Shaping a minibinder against a Suppressor of fused-like protein

An isoleucine juts from a target helix, a water-shunning side chain with aspartate, glutamate and arginine for neighbours. It marks the site explored here, on a Suppressor of fused-like domain-containing protein from Moraxellaceae. Every structure and outcome below is computed rather than measured.

The target, possibly one domain of the protein: MNNIAMEYLEKIFPTFDLSDSYSLLESDFYDTHYRYFDEIDDNYLCALNMSAEDLILKYNFQWPEYYTKIALMAVSARSRTQEGIKIWKDVSYEYLYYFGDSCSFLDTKGFKFFLPAAIYHFLTIDHNKAYMDSFVIRLETRWQEDSHIFSNEQKYLIKEFLSENYKGKFVGSKRYL

The 73-residue starting binder: MTFLDEVREEVDKGVKSEDSKEILYKFIELLEAGDNEGAVEQFEEAIEYAIENPDFPLRILAKLFRYLREALA

The predicted pose of the binder on its target:
């Protein structure tokens, strides 16, 4: 899989518009912070109108400094354009580092959008790839629900990626081996 | 406050299902005890449960898996 390049992934995973599906940042902010603090209304748009300082105060922020960065990005992410993400190729490693763990909250379309970006950065970055564990756990546990959205060629690439990069690396998980 | 204490608090506050809580608390306890073989078995049980239960908190599962993977490295 070290021979996977952006051009190859673009062929297998054509870009598309998220439309009304949540991004990783939106999913992280809405489901992770709201649910665990109980003091937050469910109105995603209400949270998008708040400053980072107000978000920290309202949500009783207890997380490390980089979660303050997540809150700032959530405030600024009133549209996908402000995130700087129109197509999956726009997704940076830094974005996945901060928001990738919320891929479990994505709908199936959103998951398909972010998956090729997650694979690309995993294969090209030589440091801290921990976000990918969350994508793989989503693949393992939600394949029955998600797989219908992928073409046979996309499924083949996903299976080859898992076979080469997660087979024998997941202690105790038979599904990855 | 340890990483596992923080994850336990996350389970306390954010997980509604008592069955899901039981699975995650047992995983945390095995990790706290250094029982890596038991923790591997518990991870497999959590995966099997999550396949059948869409509301199972996969983000928390991923955090505990990373801890386990580091402990086994």
């Amino acid at each position: 899989m070290n021979n996977i390049a952006m051009e190859y992934l673009e062929k297998i995973f054509p870009t598309f518009d998220l439309s009304d599906s949540y991004s990783l940042l939106e999913s992280d902010f809405y489901d992770t912070h709201y649910r665990y603090f109980d003091e937050i209304d469910d109105n995603y748009l209400c949270a998008l109108n708040m400053s980072a300082e107000d978000l920290i105060l309202k949500y009783n922020f207890q997380w490390p400094e980089y979660y303050t960065k997540i809150a700032l990005m959530a405030v600024s992410a009133r549209s996908r354009t402000q995130e700087g993400i129109k197509i999956w190729k726009d997704v940076s490693y830094e974005y996945l580092y901060y928001f990738g763990d919320s891929c479990s909250f994505l709908d199936t379309k959103g998951f398909k959008f972010f998956l090729p970006a997650a694979i690309y950065h995993f294969l090209t970055i030589d440091h801290n790839k921990a976000y990918m564990d969350s994508f793989v756990i989503r693949l393992e546990t939600r394949w029955q629900e998600d797989s219908h959205i992928f073409s046979n060629e996309q499924k083949y690439l996903i299976k080859e990626f898992l076979s080469e990069n997660y087979k024998g690396k997941f202690v105790g998980s038979k599904r990855y081996l | 406050m340890t990483f596992l204490d923080e994850v336990r608090e996350e389970v306390d506050k954010g997980v509604k299902s008592e069955d899901s809580k039981e699975i995650l608390y047992k995983f945390i306890e095995l990790l706290e005890a250094g029982d890596n073989e038991g923790a591997v078995e518990q991870f497999e049980e959590a995966i099997e449960y999550a396949i059948e239960n869409p509301d199972f908190p996969l983000r928390i599962l991923a955090k505990l898996f990373r801890y386990l993977r580091e402990a086994l490295a």

That isoleucine is Ile137, and the binder faces it with helices 3 and 4. Each round makes changes to the template, the best binder so far.

Q: What comes of G14F/E44V/L58V, in helices 1, 3 and 4?

A: A large predicted loss, with no reliable placement of the binder. In the template, Gly14 and Glu44 only graze the target, while Leu58 nestles among target Ser104, Ile137, Thr141 and Arg142. Valine may be too short to fill that space, though the other changes could also contribute.

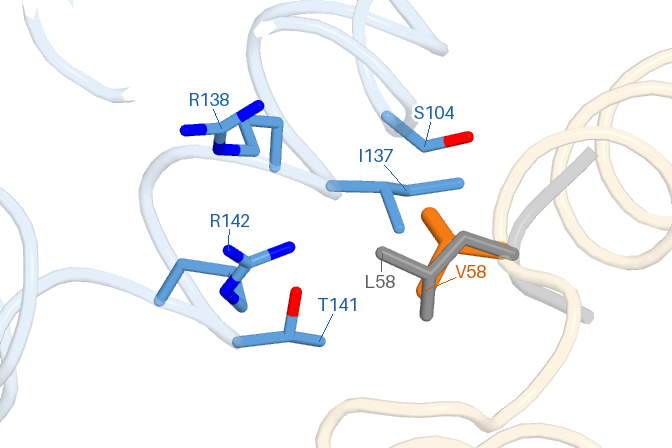
L58V beside target Ile137, Thr141 and Arg142, with the old side chain gray, the new one orange and target residues blue. Throughout, dashed lines are the polar contacts of just the one model drawn; only those that persist from model to model count as bonds in the text.

Q: How does I47K/E52Q/Y67K fare, in helices 3 and 4?

A: It brings a predicted gain and becomes the template. Binder Ile47 rests against target Ile137 and Thr141, whereas the positive Lys47 forms a salt bridge with target Glu140. Binder positions 52 and 67 make no lasting contact before or after, and Arg59 leaves target Thr32. The new charge pair is a plausible cause, but it is not tested alone.

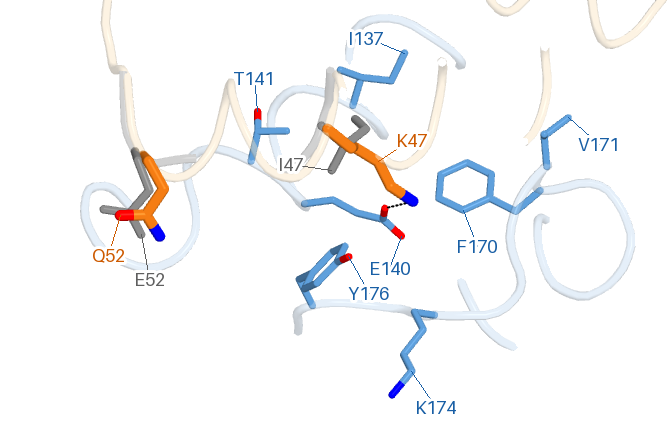
I47K/E52Q with target Ile137, Glu140 and Thr141.

Q: What follows from K47L/L58T/F65W, in the same helices?

A: The predicted loss is large. Binder Leu47 cannot pair with target Glu140, and the smaller, polar Thr58 keeps only target Ile137 from leucine's partners. Binder Trp65 exchanges target Phe170 and Val171 for Val136 and Tyr166. Any of these shifts could be responsible.

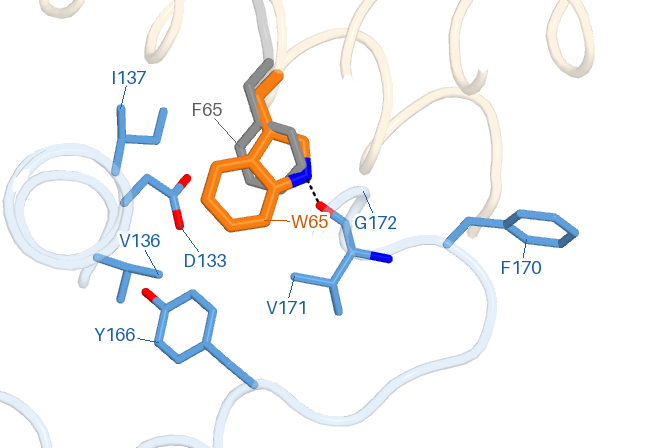
F65W among target Val136, Ile137, Tyr166 and Phe170.

Q: And E44R/F65W/L72I?

A: This set gives a predicted loss. Binder Arg44 now leans on target Val171, and position 72 stays out of steady contact. Binder Trp65 gives up target Ile137 and Val171 while reaching Lys169. Tryptophan may fit less neatly than phenylalanine, although neither round isolates it.

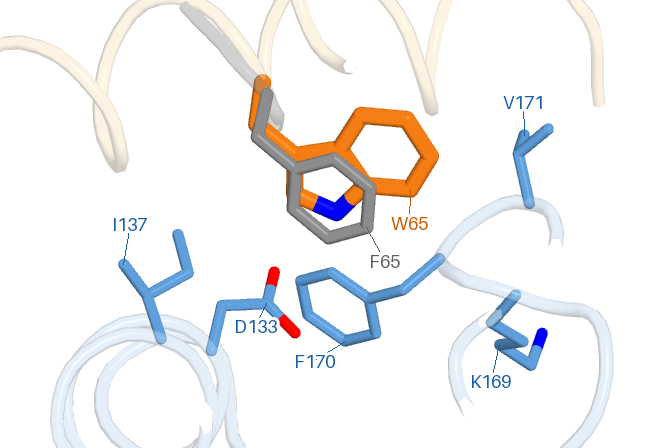
F65W near target Asp133, Ile137, Lys169 and Phe170.

Q: What does K47N/E48D/I51T do along helix 3?

A: It produces a large predicted loss. The salt bridge from binder position 47 to target Glu140 becomes a hydrogen bond, and Thr51 loses isoleucine's packing against target Thr141 and Tyr176. Binder Asn53 also drops its backbone hydrogen bond to target Arg142. A new salt bridge from Asp48 to target Arg175 apparently cannot compensate.

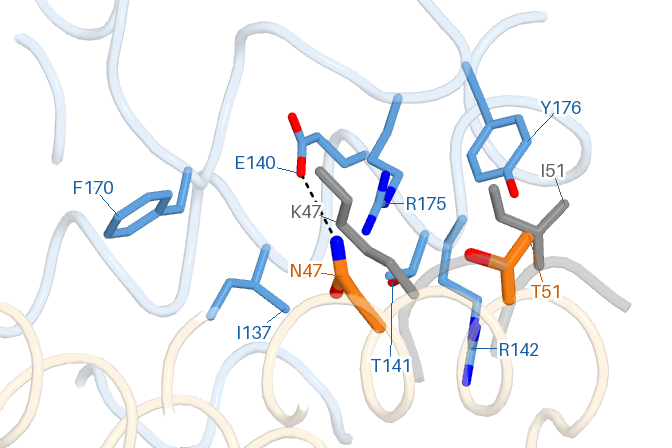
K47N/I51T facing target Glu140, Thr141 and Tyr176.

Q: What about N53Q/F56D/R66I, in the connecting loop and helix 4?

A: A large loss is predicted, and the binder's placement becomes uncertain. Template Arg66 forms salt bridges with target Asp101 and Asp133 and hydrogen bonds with Ala130 and Ser134, which an isoleucine side chain cannot do. The loop changes, both beside target Arg142, may share the blame.

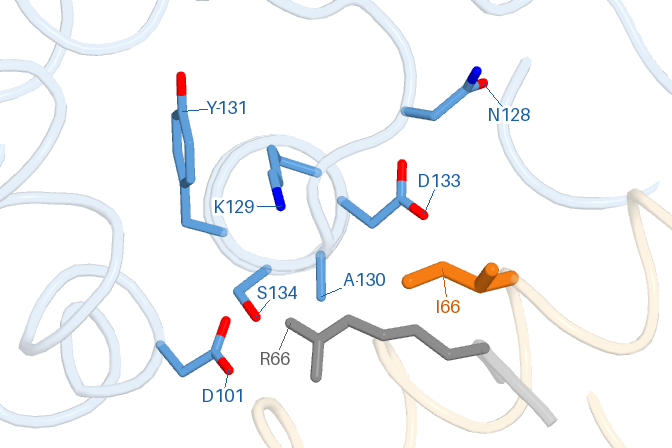
R66I with target Asp101, Ala130, Asp133 and Ser134.

Q: What happens with R69F alone, on helix 4?

A: The result is a large predicted loss. Binder Arg69 pairs with target Asp133, while phenylalanine finds no stable partner. Since nothing else is changed, that salt bridge looks important.

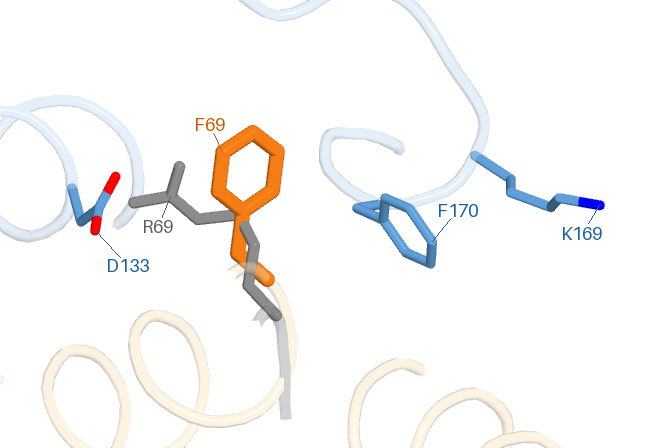
R69F near target Asp133, Lys169 and Phe170.

Q: How does the template respond to F43M, on helix 3?

A: The prediction hardly moves. Binder Met43 keeps phenylalanine's contact with target Ile137 but not Val171, and binder Ile51 slips off target Tyr176. A flexible hydrophobic side chain seems an adequate substitute for the ring.

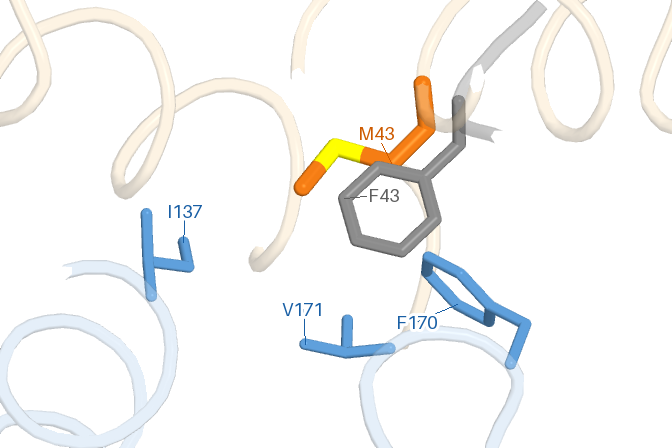
F43M beside target Ile137, Phe170 and Val171.

Q: Does R59K, on helix 4, make a difference?

A: Predicted binding stays about level, so arginine remains. Both side chains lie against target Asp101 and Phe105. Lysine moves the salt bridge from target Asp31 to Asp28 and adds a hydrogen bond to Thr32. This acidic patch appears to accept either positive residue.

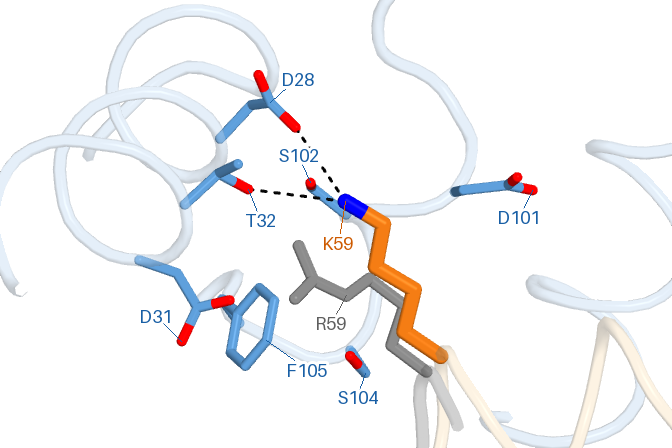
R59K with target Asp28, Asp31, Thr32 and Phe105.

Q: What is the effect of R66P, on helix 4?

A: It causes a large predicted loss. Binder Pro66 merely brushes target Ala130 and Asp133, and arginine's salt bridges and hydrogen bonds vanish. Proline also lacks the backbone amide hydrogen that helices rely on, so distortion may matter as well as the missing contacts.

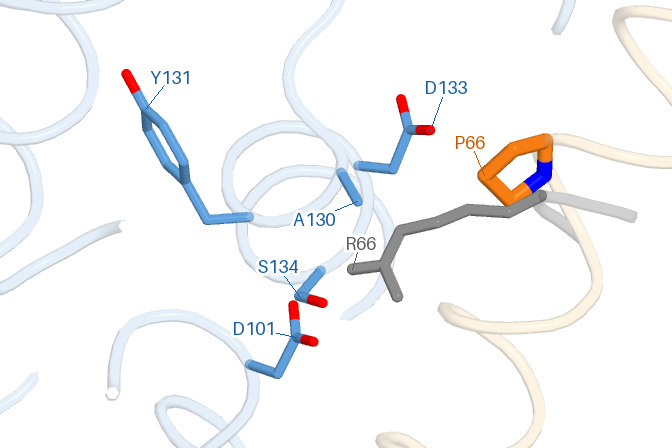
R66P beside target Asp101, Ala130 and Asp133.

Q: Where does L72F, at the end of helix 4, lead?

A: To a predicted gain, and this design becomes the template. Binder Leu72 has no steady partner, but Phe72 settles against target Phe170, and binder Arg69 gains contact with target Tyr166. The larger, flat ring probably extends the interface over this aromatic loop.

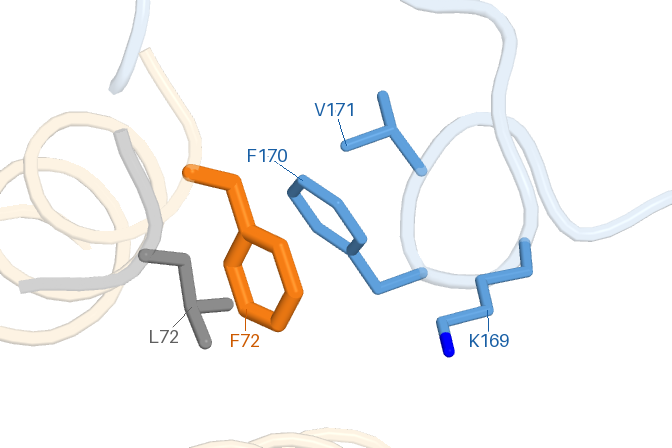
L72F with target Lys169, Phe170 and Val171.

Q: How does I51R, on helix 3, turn out?

A: It brings a large predicted loss. Binder Arg51 keeps target Thr141 and gains a salt bridge to Glu140, but leaves Tyr176. Binder Leu61 and Ala62 also lose target Ile137, and Phe65 loses target Tyr166. The added charge pair seems to come at the expense of hydrophobic packing along helix 4.

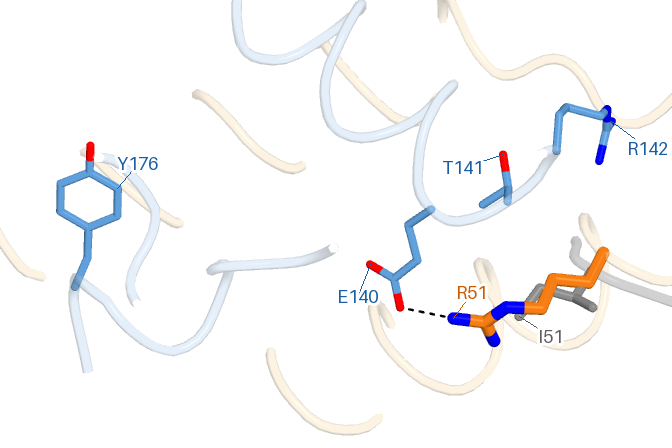
I51R among target Glu140, Thr141 and Tyr176.

Q: What does R59Y do?

A: A loss is predicted. Template Arg59 pairs with target Asp28 and lies against Asp101, whereas tyrosine rests only on target Phe105. Together with the lysine result, this suggests that positive charge suits the position better than a ring.

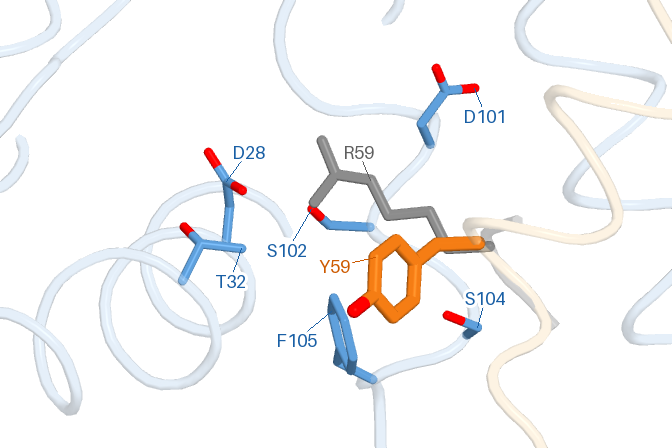
R59Y near target Asp28, Asp101 and Phe105.

Q: What comes of F43V/R66E/R69Q?

A: A large predicted loss, leaving no dependable model of the complex. In the current template, Phe43 touches target Ile137, Arg66 touches only target Ala130, and Arg69 pairs with target Asp133. Removing both arginines and placing glutamate near an acidic surface probably hurts, and the smaller Val43 may too.

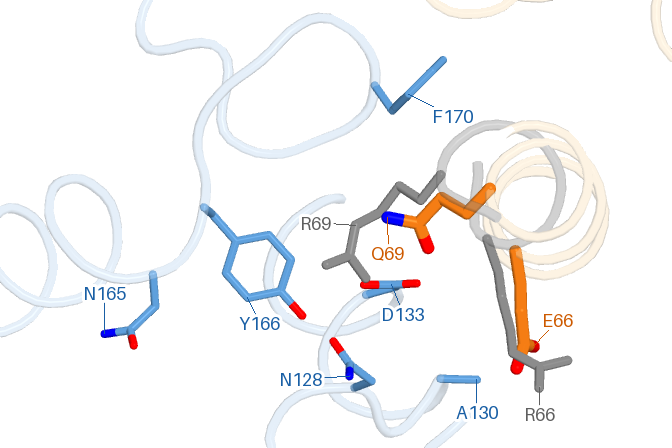
R66E/R69Q with target Ala130, Asp133 and Tyr166.

Q: How does K47I/R59K/R66S compare?

A: It is roughly a predicted tie, and the template stays. Binder Ile47 loses the salt bridge to target Glu140, but Lys59 pairs with target Asp28, Asp31 and Asp101, and Ser66 hydrogen-bonds to target Asp133. Binder Phe65 also gains target Val136 and Phe170. These effects may cancel; in this combination, neither Lys47 nor Arg66 is indispensable.

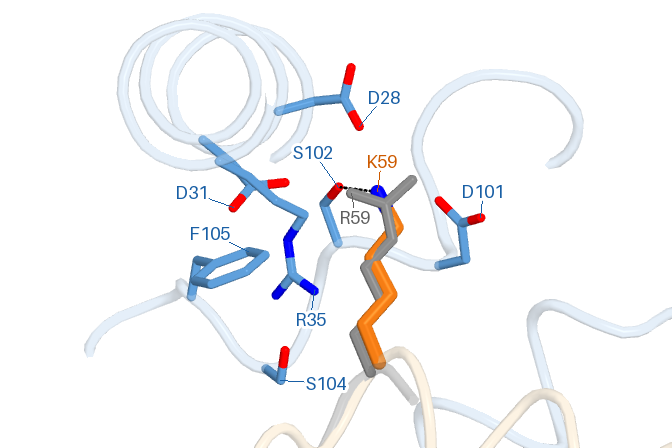
R59K among target Asp28, Asp31 and Asp101.

The best design overall carries I47K/E52Q/Y67K/L72F, a predicted gain over the start with a confidently modelled interface.

Its sequence: MTFLDEVREEVDKGVKSEDSKEILYKFIELLEAGDNEGAVEQFEEAKEYAIQNPDFPLRILAKLFRKLREAFA

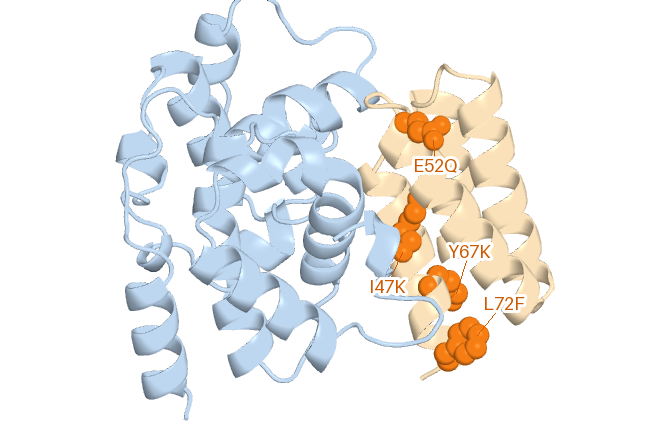
The final complex, with the target pale blue, the binder pale orange and side chains that differ from the start as orange spheres.

The predictions favor a hydrophobic centre over target Ile137 and Thr141, built from binder Ile51, Leu58, Leu61, Ala62 and Phe65, with phenylalanine or methionine at 43. Binder Phe72 extends that surface to target Phe170.

Around this centre, they favor positive side chains facing the target's acids: Arg69 for target Asp133, arginine or lysine at 59 for the patch around target Asp28, and, less certainly, Lys47 for target Glu140. Binder position 66 appears to suit a hydrogen-bond donor, either arginine or, alongside other changes, serine.

On the binder, the predictions argue against proline at 66, arginine at 51, tyrosine at 59 and phenylalanine at 69. Smaller residues at 58, tryptophan at 65, and isoleucine or glutamate at 66 also look best avoided, though that evidence comes only from combined changes.